A glutamate on an exposed loop stood out in the site studied here, a mostly helical surface of hydrophobic side chains and arginines. The target was a putative nucleic acid-binding protein with a PIN domain, from Cyclonatronaceae, and the binder was a nanobody. All structures and binding effects below came from computation, not from experiment.

Target: MAASSHPEKAPRLFLDTNILVDLLAERHPHFEPALSLMRQARSGNVRLCTSALSITTCWYLVSRQRDSATALDAIRAMTRFVEIIPVSERAVLQALQSVFSDFEDAVQYFAALEAGDTAFIITRNVRDFRKSVIPVCSARDYPEASQSR

Starting nanobody: EVQLLESGGGLVQPGGSLRLSCAASGRTLDNYYIGWFRQAPGKGREFVATIRWLIGITYYGDSVKGRFTISRDNSKNTAYLQMNSLRAEDTAVYYCAARREGRAFDFGSEEFEYWGQGTQVTVSS

Predicted complex (target, then binder):
């Protein structure tokens, strides 16, 4: 009798703010790999998440390019694909005590750690996350990195 | 390569509602915007609404914000325009159109590559 081997869920990927920005701004060459991750989420092959902090940054960018109503609609659309994880006081305090060179990256990292069950952090700035205990890769490199299992 | 076929036009009273459909075929829409333009007699084509197909982000022309809603159903490869609180000024031929993502952020009609044949919407008492 085989034990249940059904994977409980597709792997969860934490998206750095810049991945979402690339997607919203449609910026080459980063836009295409980000769109591919969204396609995989639609197919159920991955689960995507990002921090509440990243959501406010996305709102800011779209509202400056367009208007606040359009920015809210963009956020609503994005949340159909991307789960929002909280940013706790604990995550912020851990980030303040950390060795990360970028404070925002640190806050995202500790929020991802606190949420748990994260297979990869997806970022353009892999070097900035070199201290991460969670695997880190770019959106472009994720297909290859995920196959190394 | 993308073929678009509109339906759902007709005659409706002011204040009424109507839903337009745009059935798409020919290729995957994942990297496309699908949208609607309208052209009233004696006027140019006016941008109405568009949706980024995969992600579902929407944009609206100022004259229709709050009254019209664009949506899509991926399984049917179809976009919809729900038009509420219709006014005589909404009378026009409505065209479905498609353009690729990753280009200049501009929803002028010249940026759209593929067009349907149009469906007439008439709002009159």
């Amino acid at each position: 009798m085989a034990a249940s081997s059904h994977p409980e869920k597709a792997p969860r990927l934490f998206l750095d703010t810049n991945i979402l920005v690339d997607l919203l701004a449609e910026r080459h060459p980063h836009f295409e790999p980000a769109l591919s991750l969204m396609r995989q989420a639609r197919s159920g092959n991955v689960r995507l998440c990002t921090s509440a902090l990243s959501i406010t940054t996305c709102w800011y960018l779209v509202s400056r390019q367009r208007d606040s109503a359009t920015a809210l609609d963009a956020i609503r659309a994005m949340t159909r694909f991307v789960e929002i994880i909280p940013v706790s006081e604990r995550a912020v305090l851990q980030a303040l005590q950390s060795v990360f060179s970028d404070f925002e990256d640190a806050v995202q990292y500790f929020a991802a750690l606190e949420a748990g069950d994260t297979a990869f952090i997806i970022t353009r700035n892999v070097r900035d996350f070199r201290k991460s205990v969670i695997p880190v890769c770019s959106a472009r490199d994720y297909p290859e990195a995920s196959q190394s299992r | 390569e993308v073929q678009l076929l509109e339906s759902g036009g007709g005659l409706v009273q002011p204040g009424g509602s109507l839903r337009l459909s745009c059935a798409a075929s020919g290729r995957t829409l994942d990297n496309y915007y699908i949208g609607w333009f309208r052209q009233a007699p004696g006027k140019g084509r006016e941008f109405v609404a568009t949706i980024r197909w995969l992600i579902g982000i929407t944009y609206y022309g100022d004259s229709v914000k709050g009254r019209f809603t664009i949506s899509r159903d991926n399984s049917k490869n179809t976009a919809y325009l729900q038009m509420n609180s219709l006014r005589a000024e909404d009378t026009a031929v409505y065209y479905c159109a498609a353009r690729r993502e990753g280009r200049a952020f501009d929803f002028g009609s010249e940026e759209f590559e593929y067009w349907g044949q149009g469906t007439q919407v008439t709002v009159s008492s």

Numbering ran sequentially along each chain, not by an antibody scheme. In the starting model, that glutamate, target E26, met all three binding loops of the nanobody, CDR1, CDR2 and CDR3. Each mutant was built on and compared with the template, meaning the best design so far.

## Mutant 1: D30->Y and R103->L

Replacing D30 in CDR1 with tyrosine and R103 in CDR3 with leucine was computed to be strongly unfavorable. Binder D30 had formed salt bridges with target R39 and R42, whereas binder R103 only grazed target E26. The mutant could not be placed reliably on the target. Loss of the salt bridges was a plausible cause, although the two replacements were not separated.

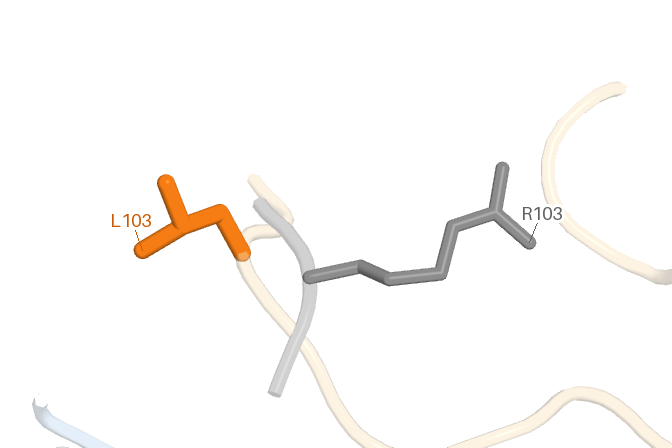
R103->L laid onto the template's pose, with the old side chain gray and the new one orange; target residues, blue in other close-ups, were too distant to draw. These views use one predicted model apiece and draw its polar contacts as dashes; the discussion ignores those that don't recur across predictions.

## Mutant 2: E101->A

E101->A, in CDR3, was computed to be unfavorable. Binder E101 had sat near the like charge of target E26 while resting against target F31. Alanine removed that charge, but also most of the side chain. No dependable complex emerged, so it remained an inference that the packing was worth more than relief from repulsion.

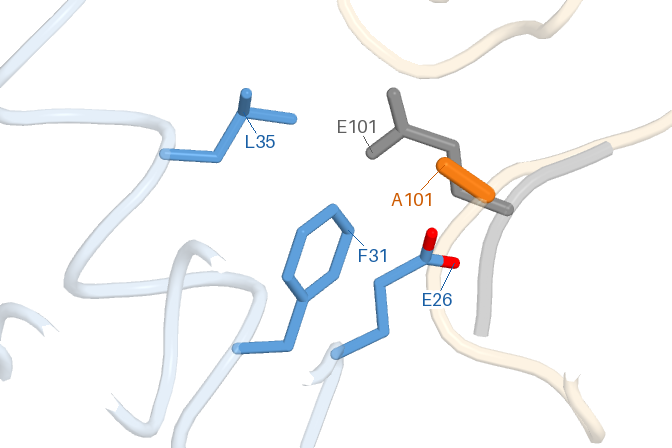
E101->A with target E26, F31 and L35.

## Mutant 3: R52->N

A strongly unfavorable effect was computed for R52->N in CDR2. The arginine had lain against target E26, formed a salt bridge with it, and hydrogen-bonded to the backbone of target L23. Asparagine, short and neutral, probably lacked both the reach and the charge for these jobs, and the mutant's binding mode was left unresolved.

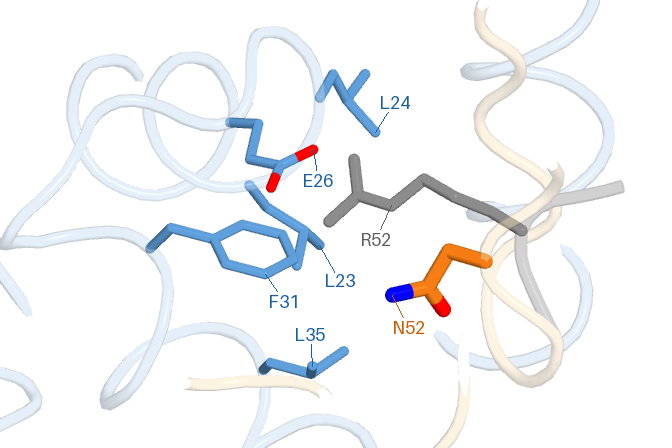
R52->N among target L23, L24, E26, F31 and L35.

## Mutant 4: F105->L

The CDR3 replacement F105->L was computed to be about neutral, and the template stayed. Leucine leaned on target R66 just as phenylalanine had. An arginine offers a hydrocarbon stem as well as a charged tip, and packing against this one apparently did not require an aromatic ring.

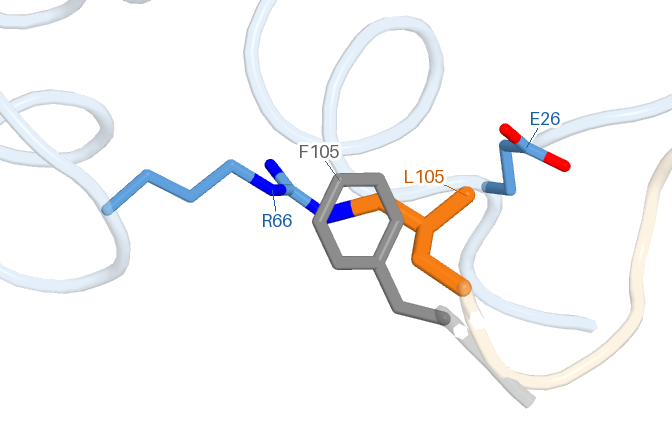
F105->L beside target E26 and R66.

## Mutant 5: L54->T and F105->W

Together, L54->T in CDR2 and F105->W in CDR3 were computed to be highly unfavorable. Binder L54 had nestled among target L35, M38, R39, R42 and F81, and binder F105 against target R66. Small, polar threonine may have covered the hydrophobic patch poorly, or tryptophan may have been too bulky. With no trustworthy model of the complex, neither could be singled out.

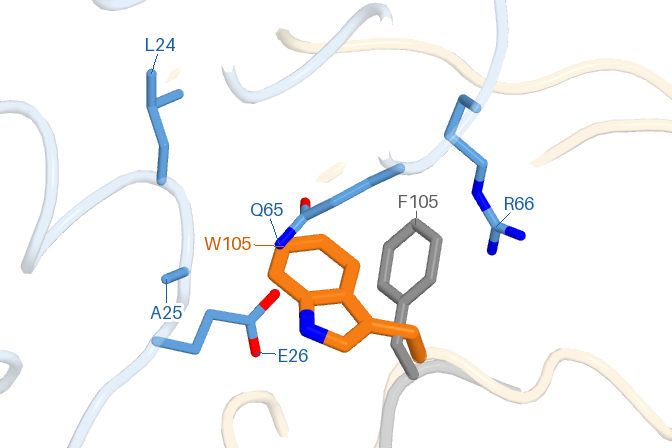
F105->W laid onto the template's pose, with target L24, A25, E26, Q65 and R66.

## Mutant 6: L54->F

L54->F was computed to be neither favorable nor unfavorable, and it was not kept. Phenylalanine touched the same target residues as leucine: L35, M38, R39, R42 and F81. Elsewhere, a hydrogen bond from binder framework residue N74 to target R42 disappeared. The patch thus seemed to accept a larger hydrophobic side chain without any net reward.

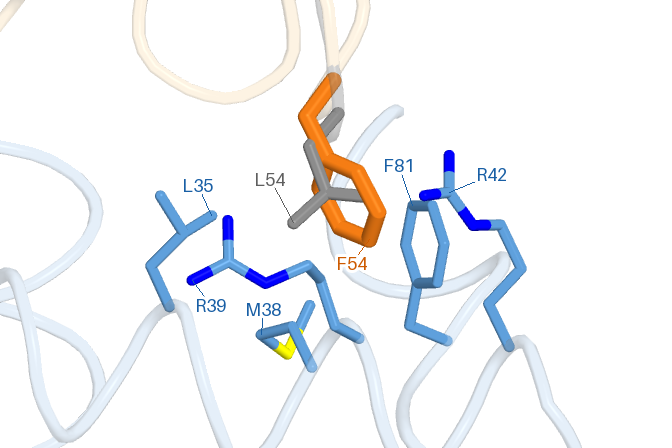
L54->F against target L35, M38, R39, R42 and F81.

## Mutant 7: F105->Y

For F105->Y, the computed effect was roughly neutral, so the template was retained. Tyrosine kept the packing against target R66 and added a hydrogen bond to it, but binder Y59 lost contact with target T70. The gain and the loss may have offset each other; a new hydrogen bond did not guarantee a better design.

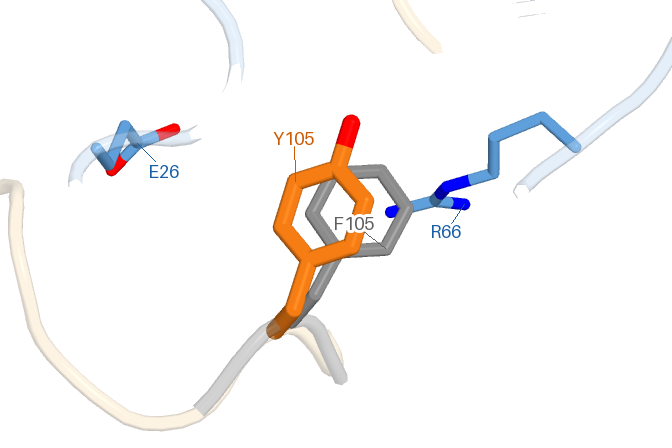
F105->Y near target E26 and R66.

## Mutant 8: D30->Q

On its own, D30->Q was computed to be strongly unfavorable. Glutamine was still polar, but it lacked the negative charge that had paired with target R39 and R42, and the nanobody no longer had a well-defined position. This single replacement suggested that the two arginines needed a charged partner rather than merely a polar one.

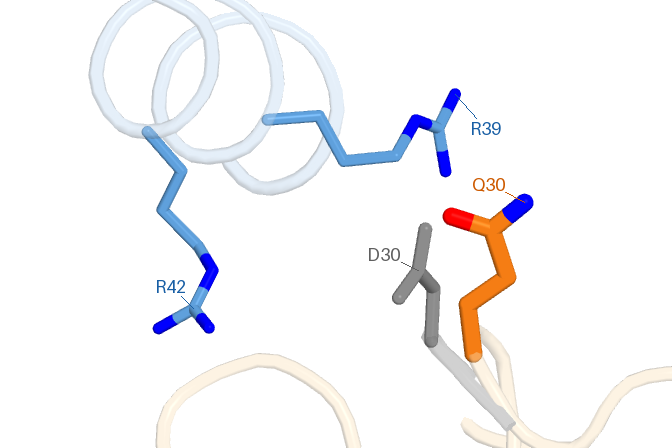
D30->Q with target R39 and R42.

## Mutant 9: L54->Y and Y59->F

The CDR2 pair L54->Y and Y59->F was computed to be unfavorable. One replacement brought a hydroxyl to the position facing target L35, M38 and F81, and the other removed one from the ring lying against target T70. Since phenylalanine had been tolerated at binder position 54, burial of a polar group was a reasonable suspect. However, the new contacts were uncertain, and Y59->F was never tested alone.

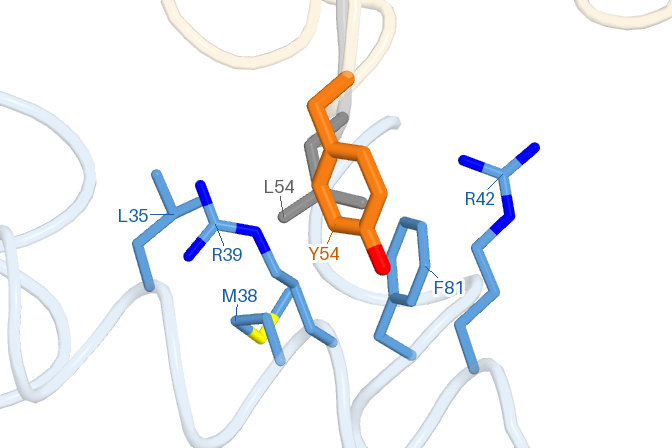
L54->Y among target L35, M38, R39, R42 and F81.

## Mutant 10: D30->A and G56->E

Combining D30->A in CDR1 with G56->E in CDR2 was computed to be very unfavorable, and gave no credible bound arrangement. Alanine could not maintain the salt bridges to target R39 and R42, which fitted the earlier results at this position. Binder G56 had only brushed target A77 and R80. Any attraction between the new glutamate and that arginine did not rescue the mutant, and losing glycine's flexibility may have added a cost.

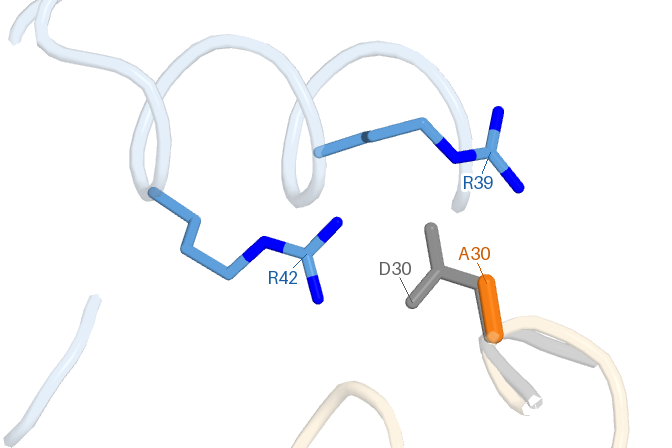
D30->A laid onto the template's pose, with target R39 and R42.

## Mutant 11: T28->N and F105->V

T28->N in CDR1 with F105->V in CDR3 was computed to be favorable, and this mutant became the template. Binder position 28 made no lasting target contact before or after. Binder V105 still rested on target R66 and now also hydrogen-bonded to it through the binder's backbone, while the bond from binder N74 to target R42 was lost. The small, branched valine may have let the loop settle differently, but the credit belonged to the pair.

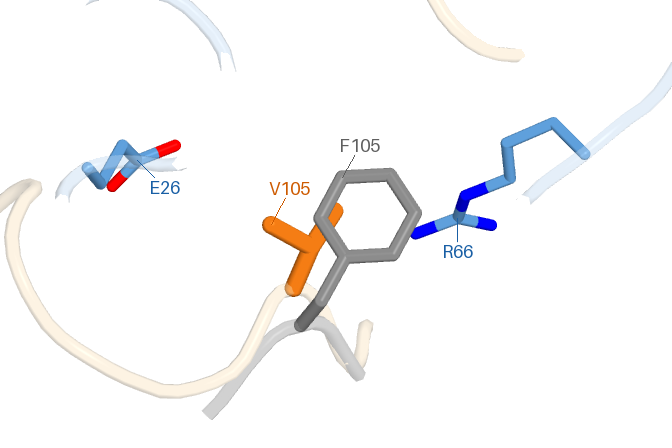
F105->V beside target E26 and R66.

## Mutant 12: Y33->D and I55->T

On the new template, Y33->D in CDR1 and I55->T in CDR2 were computed to be strongly unfavorable. Binder Y33 had touched and hydrogen-bonded to target E26, and binder I55 had lain against target L23 and L35. The mutant's placement was unclear, but both replacements looked costly in principle: aspartate would face a like charge, and threonine would bring a hydroxyl to two leucines.

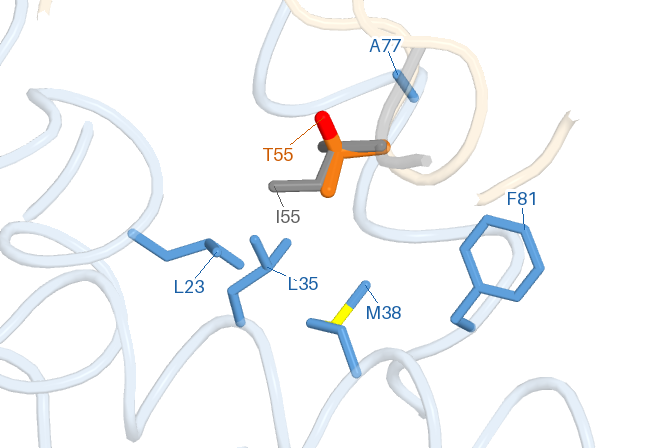
I55->T with target L23, L35, M38, A77 and F81.

## Mutant 13: Y59->H and D106->N

The outcome computed for Y59->H in CDR2 plus D106->N in CDR3 was highly unfavorable. In the template, binder Y59 packed against target R66 and T70, while binder D106 made only marginal contact with that arginine. A smaller ring could have reduced the packing, and asparagine could have removed a loose charge attraction. No reliable structure was available to distinguish these explanations.

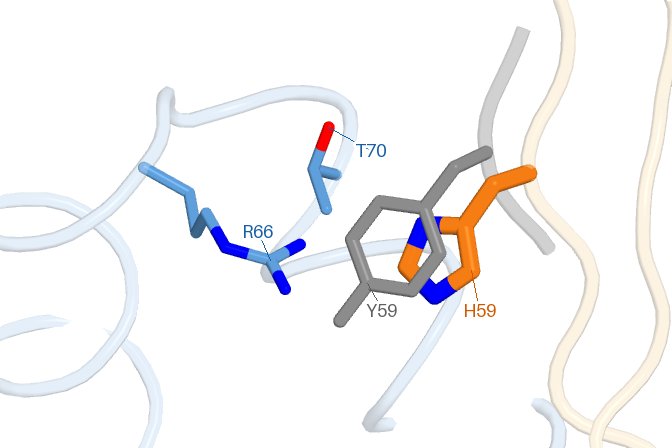
Y59->H near target R66 and T70.

## Mutant 14: L54->F and I57->P

When L54->F was joined by I57->P in CDR2, the result was computed to be strongly unfavorable, with no settled binding mode. Binder I57 had rested on target A74. Because L54->F alone had preserved its packing and been neutral on the earlier template, suspicion fell mainly on proline, which restricts the backbone and could have distorted the loop.

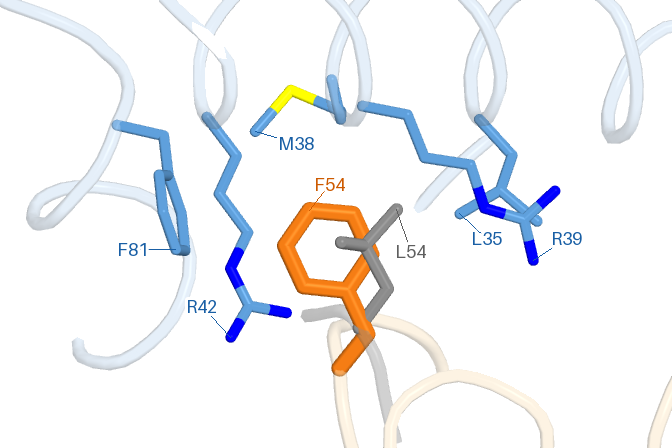
L54->F with target L35, M38, R39, R42 and F81.

## Mutant 15: N31->L and I55->T

Pairing N31->L in CDR1 with I55->T was computed to be very unfavorable. Binder N31 had scarcely reached target L35, whereas binder I55 had packed against both target L23 and L35. The mutant's own contacts could not be established. Both mutants carrying T55 fared badly, consistent with a need for a hydrophobic residue there, though each also carried another replacement.

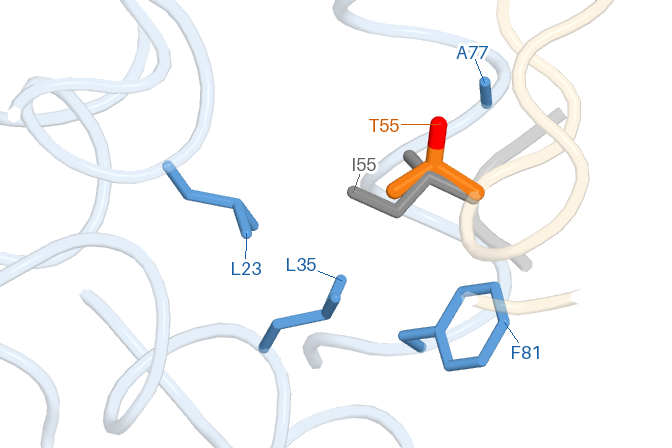
I55->T laid onto the template's pose, with target L23, L35, A77 and F81.

## Mutant 16: Y33->H

The CDR1 replacement Y33->H was computed to be favorable and was kept. Histidine preserved the hydrogen bond to target E26 but gave up tyrosine's packing against it. Meanwhile, binder R99 gained a salt bridge with target E26, and binder R52 gained a hydrogen bond to the backbone of target L24. The smaller ring probably helped indirectly, by leaving room for these arginines to approach.

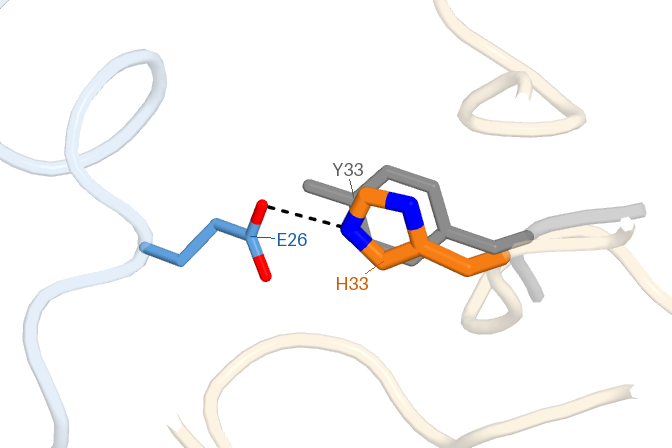
Y33->H beside target E26.

## The resulting design

Mutant 16 was the best design overall, carrying T28->N, Y33->H and F105->V. It was computed to be far more favorable than the starting nanobody, although its interface was predicted with only moderate confidence.

Final nanobody: EVQLLESGGGLVQPGGSLRLSCAASGRNLDNYHIGWFRQAPGKGREFVATIRWLIGITYYGDSVKGRFTISRDNSKNTAYLQMNSLRAEDTAVYYCAARREGRAVDFGSEEFEYWGQGTQVTVSS

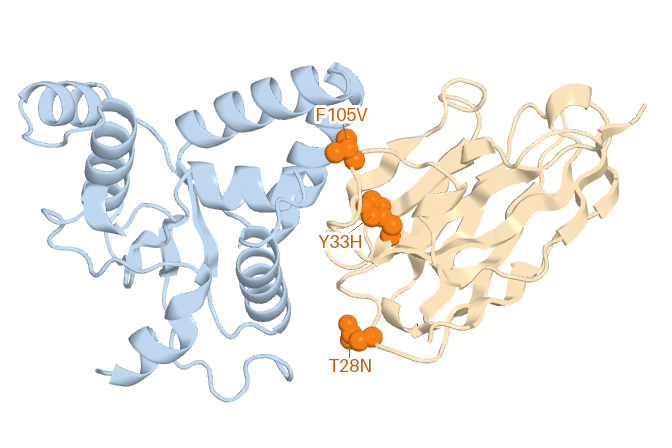
The whole final complex, with the target pale blue, the binder pale orange and the side chains that differed from the start as orange spheres.

## What the predictions favored

Around target E26, the predictions favored positive charges and hydrogen-bonding partners: a long arginine at binder position 52 and histidine rather than tyrosine at 33, supported by binder R99 and the backbone of G102. Opposite target R39 and R42, they favored a negative charge at binder position 30. Binder E101, which packed against target F31, was preferred to alanine despite the nearby like charge.

The patch formed by target L23, L35, M38 and F81 was best served by hydrophobic side chains, leucine or phenylalanine at binder position 54 and isoleucine at 55. Binder I57 and Y59 extended the packing to target A74, T70 and R66. Binder position 105, against target R66, was more permissive, accepting phenylalanine, leucine or tyrosine, with valine present in the best design.

The clearest things to avoid were neutral replacements of binder D30 or R52. Less directly, because the evidence came from paired replacements, the predictions also argued against polar groups at binder positions 54 and 55, an acid at 33, and proline at 57.